User: The target is bacterial large ribosomal subunit protein uL29: MNIVEIRALSDEDLLNSLEDQKEAVFNLRFQAATSQLEDMNAIRRTRRDIARIKLVVRERELAAQQGNQPSAPREKSKKGGKK

The starting antibody Fv, numbered sequentially along its heavy chain (HC) and light chain (LC), is: VH: QVQLVQSGAEVKKPGASVKVSCKAFGYTFTSYIIHWVRQAPGQGLEWVGWIRPKTGRTRYAQKFQGRVTMTRDTSISTAYMELSRLRSDDTAVYYCARQNPFLHRALDSWGQGTMVTVSS VL: DIQMTQSPSSVSASVGDRVTIACQASQYIFSFLNWYQQRPGKAPQLLIYKGSTLESGVPSRFSGSGSGTDFTLTINSLQPEDFATYYCQQSKDYPFTFGGGTKLEIK

The two are predicted to dock like this:
Amino acid sequence: MNIVEIRALSDEDLLNSLEDQKEAVFNLRFQAATSQLEDMNAIRRTRRDIARIKLVVRERELAAQQGNQPSAPREKSKKGGKK
Amino acid sequence: QVQLVQSGAEVKKPGASVKVSCKAFGYTFTSYIIHWVRQAPGQGLEWVGWIRPKTGRTRYAQKFQGRVTMTRDTSISTAYMELSRLRSDDTAVYYCARQNPFLHRALDSWGQGTMVTVSS
Amino acid sequence: DIQMTQSPSSVSASVGDRVTIACQASQYIFSFLNWYQQRPGKAPQLLIYKGSTLESGVPSRFSGSGSGTDFTLTINSLQPEDFATYYCQQSKDYPFTFGGGTKLEIK
Repeated sequence: MNIVEIRALSDEDLLNSLEDQKEAVFNLRFQAATSQLEDMNAIRRTRRDIARIKLVVRERELAAQQGNQPSAPREKSKKGGKK
Repeated sequence: QVQLVQSGAEVKKPGASVKVSCKAFGYTFTSYIIHWVRQAPGQGLEWVGWIRPKTGRTRYAQKFQGRVTMTRDTSISTAYMELSRLRSDDTAVYYCARQNPFLHRALDSWGQGTMVTVSS
Repeated sequence: DIQMTQSPSSVSASVGDRVTIACQASQYIFSFLNWYQQRPGKAPQLLIYKGSTLESGVPSRFSGSGSGTDFTLTINSLQPEDFATYYCQQSKDYPFTFGGGTKLEIK
């Protein structure tokens, strides 16, 4: 995902994407350790995606501290999760 | 090869519950979100919800909130969907599908489907 | 919820024809649009993701285009094995939502 698409994700989807990329790095590192990794740059690219996602998460956290946190119907904000 | 294998067809009466299983092969089960999608006979596809197997965290479509429970057993790489208080309009094929984070959250692998028939 | 409107609901075409299927989102979804092929009696299969990227093993006669709200699946030089129902699906927001489907019948 590019940065424009990452910025378009809801808070829930952004955090889900972060978890997905962390699992992806784990799997790529396992593939490298077992000599099954065909693309040696995949780990670097995935770590860059993690950094982009973390940047946007931090931007939203800072905005929330300044009282600019958006408040929207559940369908728009994707705050429906109950975990 | 990535493969999702689902449990067999079920026939239920209204008011009963059904639990469908989805066993994963050929990939690290805990690393990918599993979705459940249903299709009534002759109809389109309807999203039911997802589970993250590593944590057990779930999200359900509002239509199913309070009637659906998604679980997993990571020791056997199996996801489950349980639907309670069944109605005749719950008759459908229920699919599990894997979300691929590299493909813009597309569902890149699907189980064969489980027919659930609810009849009085 | 993001509604996905798919048209036409069915189409009949001959082998070798070009078929175009339209999909419209009720909200801006960037390129979070996927296409699935479902052959009779089988599970859906991913055909196109990210609006225009072909899944591995998908023939080049399939193409996807569009972004934002208006998307198109095109099949060039229709083959007999393309008899199926096609669904668009947005993956921008939960709930994930699907178009109503387009049943393609080969004459």

Advisor: All structures and binding outcomes here come from computed models of the complex, not from measurements.

User: What does LC F32H/Y94R do?

Advisor: Predicted affinity falls sharply. In the starting design, LC F32 lies against target M1, E5 and L9, and LC Y94 against target D13. With both replaced by more polar residues, no reliable binding mode emerges, and neither substitution can be blamed alone.

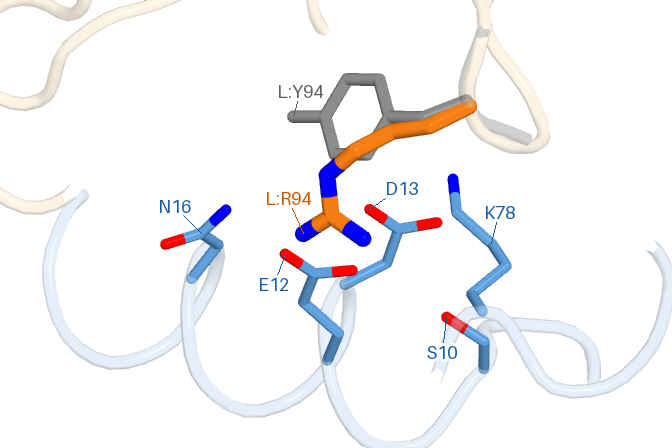
LC Y94R is overlaid on the earlier pose near target E12, D13 and N16, with the old side chain gray, the new one orange and target residues blue. Dashes in these pictures mark polar contacts in a single prediction; the text goes by what most predictions agree on, which may be fewer bonds.

User: What about HC G56D with LC S31L?

Advisor: This is a much poorer predicted binder. HC G56 has no consistent target contact and LC S31 only grazes target E5, yet the variant cannot be placed with confidence. The old contacts do not explain this.

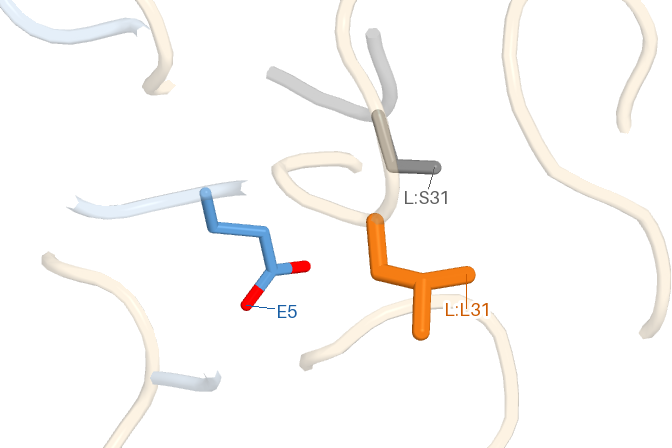
LC S31L is shown beside target E5.

User: How does HC P101F fare?

Advisor: It is predicted to be tolerated, with no clear gain, and is not kept. The proline rests on target D20, whereas the phenylalanine meets target A24 and N27 and hydrogen-bonds through its backbone to Q21. The binder shifts: HC L103 reaches target M1 and Q21, but HC F102 leaves target A24 and HC H104 loses its hydrogen bond to target E5. Gains and losses may cancel.

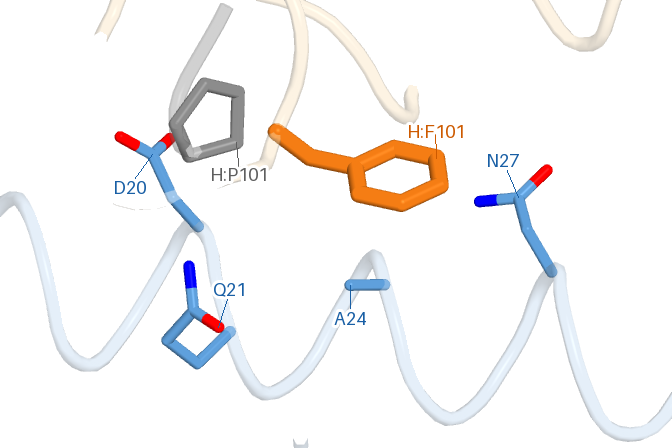
HC P101F is shown with target D20, Q21, A24 and N27.

User: And HC Y32S?

Advisor: Predicted affinity falls. Neither residue holds a steady target contact, but neighboring HC S31 loses its hydrogen bonds to target E23 and N27. In this design, the tyrosine may help position the loop.

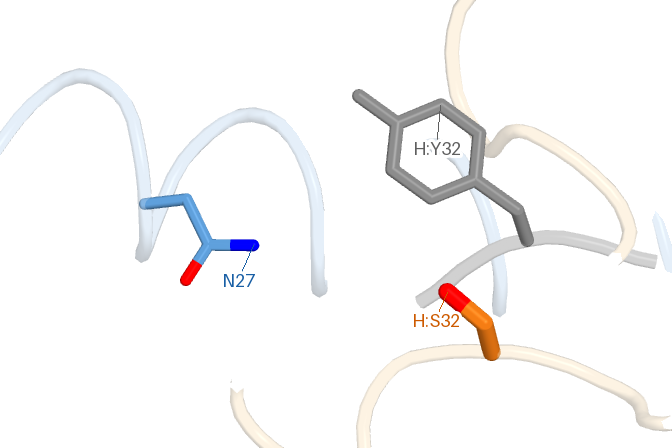
HC Y32S is shown near target N27.

User: What happens with HC F102L?

Advisor: Predicted affinity rises, and this variant becomes the current lead. The leucine keeps the phenylalanine's contact with target A24 and adds L28. HC P101 gains a backbone hydrogen bond to target Q21, although HC R105 no longer packs against target D13. A smaller aliphatic side chain probably fits this nonpolar patch of helix better than a ring.

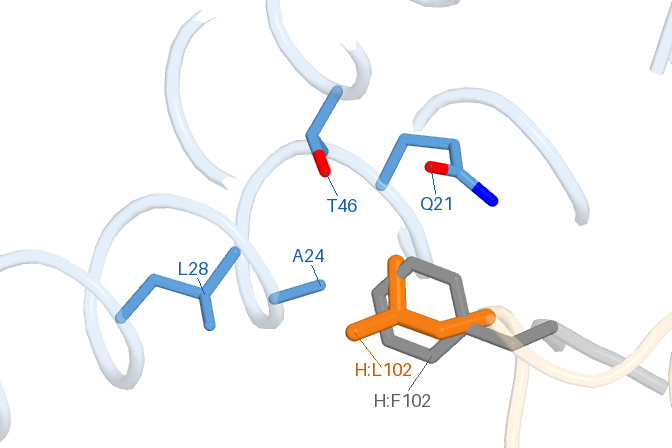
HC F102L is shown with target Q21, A24, L28 and T46.

User: How about HC T28I/K54R?

Advisor: This is expected to be a stronger binder and takes over as the current lead. HC T28 hydrogen-bonds to target N27, while isoleucine nestles against target F26, N27 and F30, plausibly suiting the aromatic surface. HC R54 keeps the lysine's salt bridge to target E23 and adds E19, as its broad charged group allows. HC Y32 replaces HC S31 in bonding to target N27, and HC R52 gains a salt bridge to target E23. Each substitution's share is unknown.

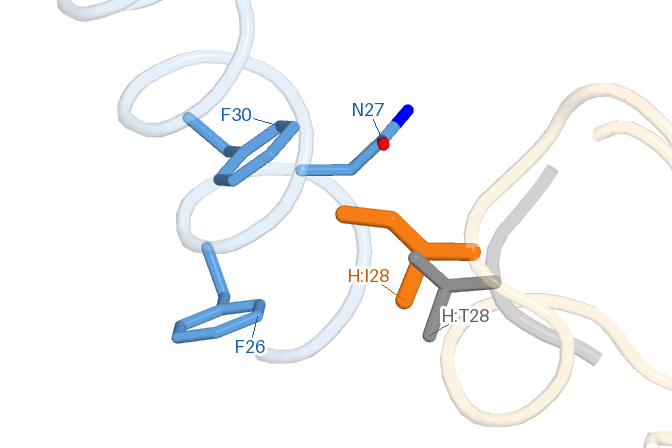
HC T28I is shown against target F26, N27 and F30.

User: What does HC Y32S do in this background?

Advisor: Predicted affinity is about unchanged, so the current lead stays. The tyrosine's hydrogen bond and packing with target N27 disappear, the serine only brushes target E23, and HC I28 also loses target N27. The contacts do not explain why this costs so little, though the added substitutions may make the ring less necessary.

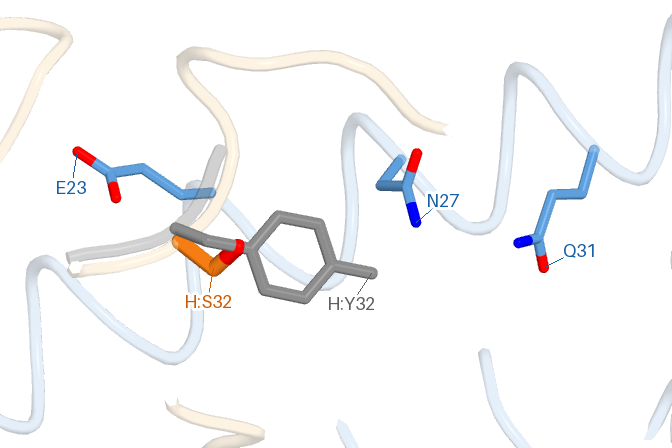
HC Y32S is shown with target E23, N27 and Q31.

User: And HC I33T?

Advisor: It is computed to be strongly unfavorable. The isoleucine only skims target N16 and D20, and the threonine skims D20. However, HC R52 loses a hydrogen bond to target N16, and HC I28 slips off target N27. The isoleucine may therefore support the residues that engage the target.

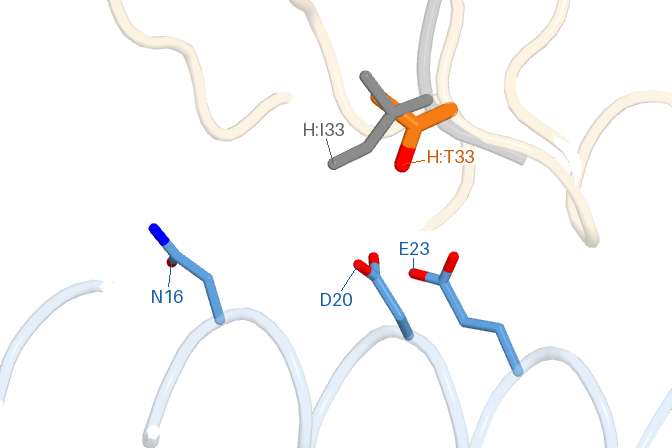
HC I33T is shown near target N16, D20 and E23.

User: What is the effect of LC D93Y?

Advisor: Predicted affinity falls steeply. The aspartate sits near the like charge of target D13, but the tyrosine that removes this repulsion makes only glancing contact with target A8 and D13. LC K92 gains a hydrogen bond to the target E5 backbone, while HC I28, P101 and H104 lose contacts with target N27, Q21 and M1, respectively. The bulky ring may disturb how the whole binder sits.

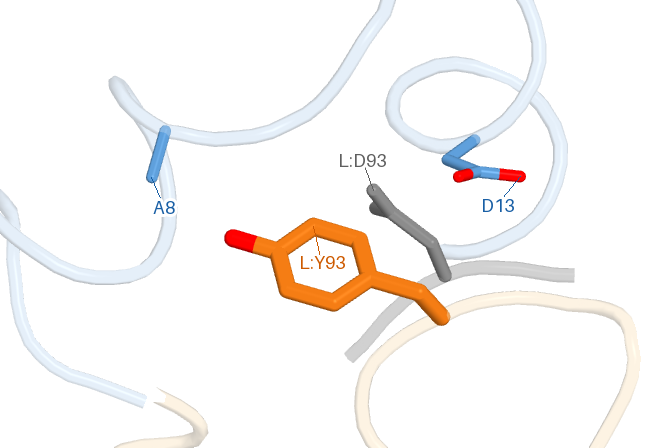
LC D93Y is shown beside target A8 and D13.

User: What about HC I34L with LC Y94T?

Advisor: The pair is expected to give a weaker binder. HC position 34 has no consistent target contact with either residue. LC T94 hardly reaches target D13, where the tyrosine rests, and HC R59 loses its salt bridge to that aspartate. HC S31 gains contact with target E23. Either substitution could account for the decline.

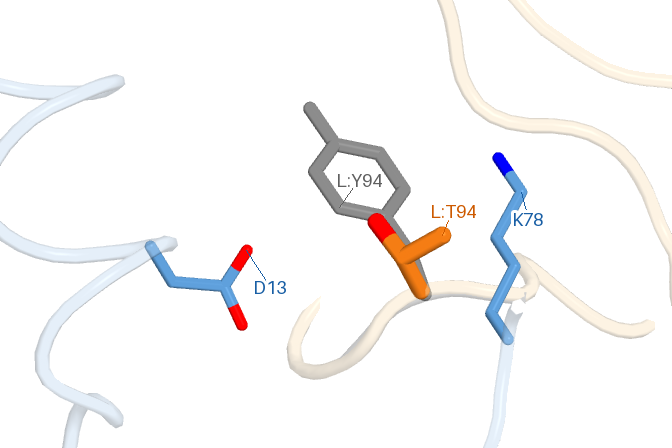
LC Y94T is shown near target D13 and K78, with the old binder overlaid on the new pose.

User: How does LC F30D/F32H fare?

Advisor: It is predicted to be very damaging. LC F30 covers target V4, E5 and A8, and LC F32 covers target M1 and E5. Neither replacement holds a contact. HC I28 also loses target N27 and F30, despite some new packing by HC S31 and P101. Lost nonpolar surface and an acid placed near target E5 are both plausible causes.

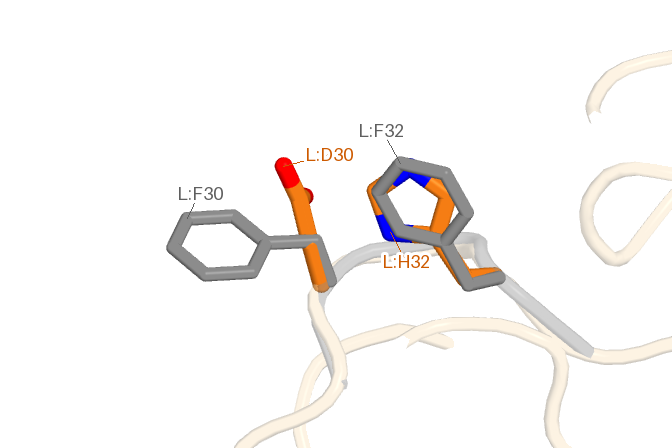
LC F30D/F32H is shown with the old binder overlaid on the new pose and no target residue close enough to draw.

User: And HC P101R with LC F30I?

Advisor: This is a far poorer predicted binder. In the current lead, HC P101 contacts target D20 and Q21, and LC F30 lies along target V4, E5 and A8. The variant has no dependable pose, so its contacts cannot show which substitution is responsible.

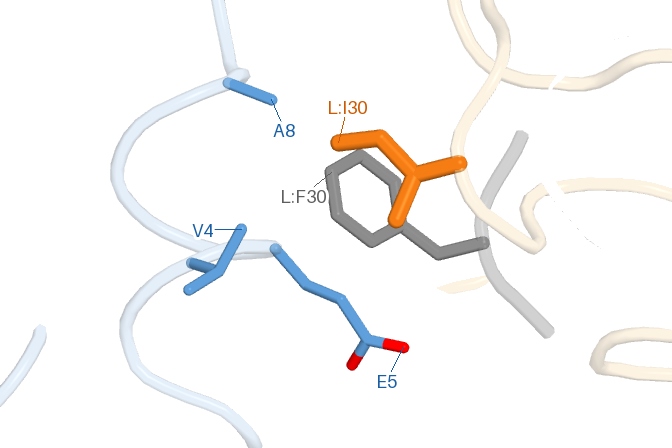
LC F30I is shown with target V4, E5 and A8.

User: What does HC R52N do?

Advisor: Predicted affinity falls by a wide margin. The arginine hydrogen-bonds to target N16 and forms salt bridges with target E19, D20 and E23. With asparagine, no convincing complex is modelled. A short, neutral side chain presumably can neither span this acidic cluster nor balance its charge.

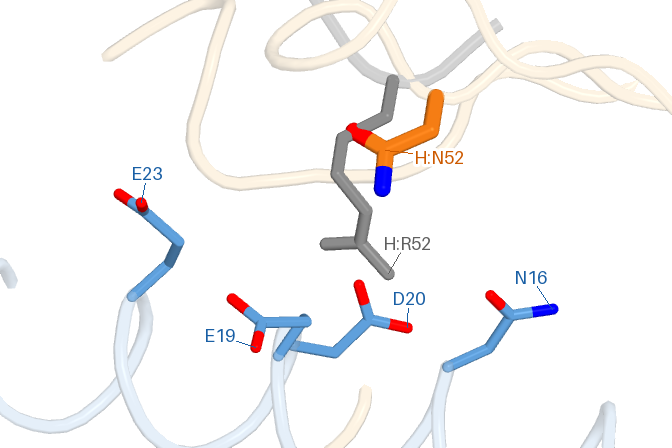
HC R52N is shown with target N16, E19, D20 and E23.

User: How about HC I28V/L102P?

Advisor: The combination is computed to be highly unfavorable. Valine, one carbon smaller than isoleucine, only grazes target F26, N27 and F30, and proline gives up the leucine's contacts with target A24 and L28. Polar links from HC R52, R59 and P101 also go. Both positions may need more reach, and proline could reshape the loop, but these effects cannot be separated.

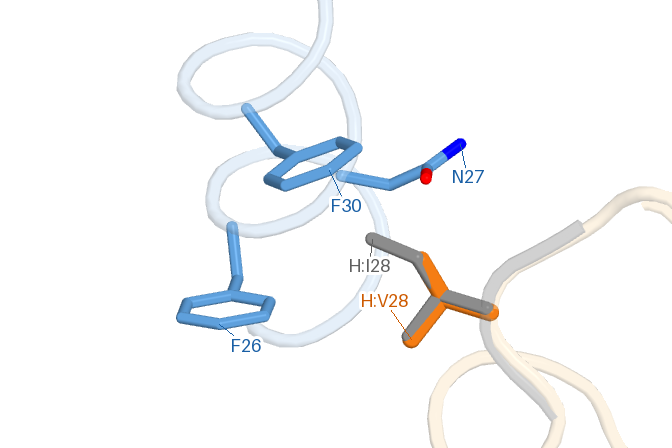
HC I28V is shown near target F26, N27 and F30.

User: What happens with HC R54S/L102Y?

Advisor: A much weaker binder is expected. Serine cannot make the salt bridges of HC R54 to target E19 and E23, and tyrosine puts a ring back where HC L102 meets target A24 and L28. Lost charge or crowding could be the cause, though the pose is too uncertain to confirm either.

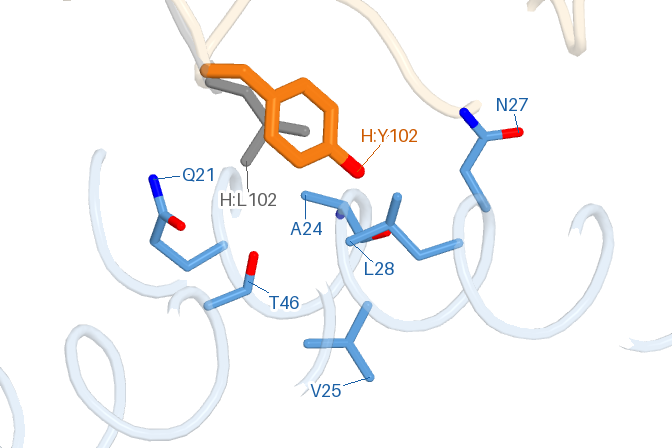
HC L102Y is shown with target Q21, A24, N27 and L28.

User: And LC F30V/Y94T?

Advisor: Predicted affinity rises, making this the current lead. LC V30 keeps only target E5 among the phenylalanine's partners, while LC T94 trades the tyrosine's packing for side-chain and backbone hydrogen bonds to target D13. HC R105 regains packing and a salt bridge with target D13, and LC F32 reaches target L9. HC R52 loses a hydrogen bond to target N16, and HC R59 its bridge to target D13.

The new polar network may outweigh these losses. Yet LC Y94T makes no such bonds when paired with HC I34L, so its effect appears to depend on context, and the credit belongs to the pair.

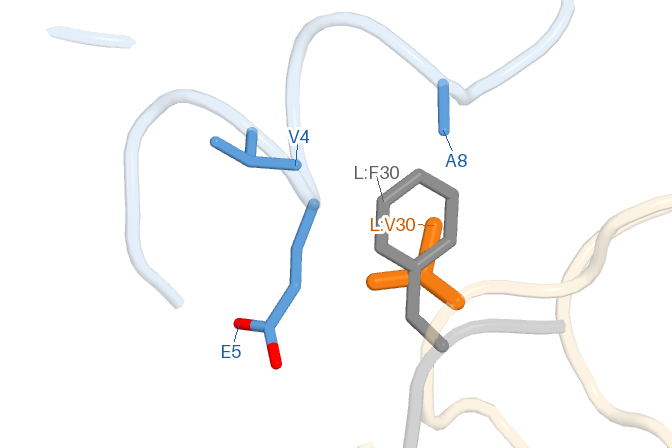
LC F30V is shown with target V4, E5 and A8.

User: Which design is best overall?

Advisor: The one carrying HC T28I/K54R/F102L and LC F30V/Y94T, a far better predicted binder than the starting design: VH: QVQLVQSGAEVKKPGASVKVSCKAFGYIFTSYIIHWVRQAPGQGLEWVGWIRPRTGRTRYAQKFQGRVTMTRDTSISTAYMELSRLRSDDTAVYYCARQNPLLHRALDSWGQGTMVTVSS VL: DIQMTQSPSSVSASVGDRVTIACQASQYIVSFLNWYQQRPGKAPQLLIYKGSTLESGVPSRFSGSGSGTDFTLTINSLQPEDFATYYCQQSKDTPFTFGGGTKLEIK

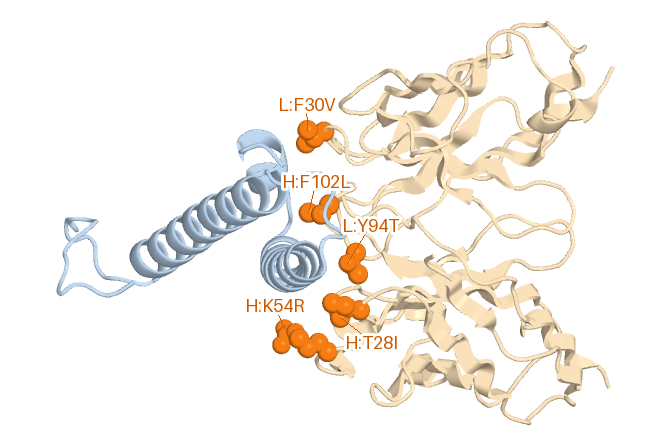
The final complex is shown with the target pale blue, the binder pale orange and side chains that differ from the start as orange spheres.

User: What does this target want from a binder?

Advisor: The predictions favor long, positive side chains along its acidic helix: HC R52 and R54 at target E19, D20 and E23, HC R59 at target E12, and HC R105 at target D13. The evidence is most direct for HC R52. They also favor aliphatic residues of matching size on the nonpolar patches, with HC I28 at target F26 and F30, and HC L102 at target A24 and L28.

Near the target's N-terminus, the preferred arrangement keeps LC F32 and HC H104 on target M1 and E5, and pairs nonpolar LC V30 with an LC T94 that hydrogen-bonds to target D13.

The predictions argue against a short, neutral residue at HC 52, and against HC I33T and LC D93Y, even though those two positions make little direct contact. On evidence from paired substitutions only, they also discourage polar residues at LC 30 and 32, shortening HC I28, removing the charge at HC 54, and proline or tyrosine at HC 102.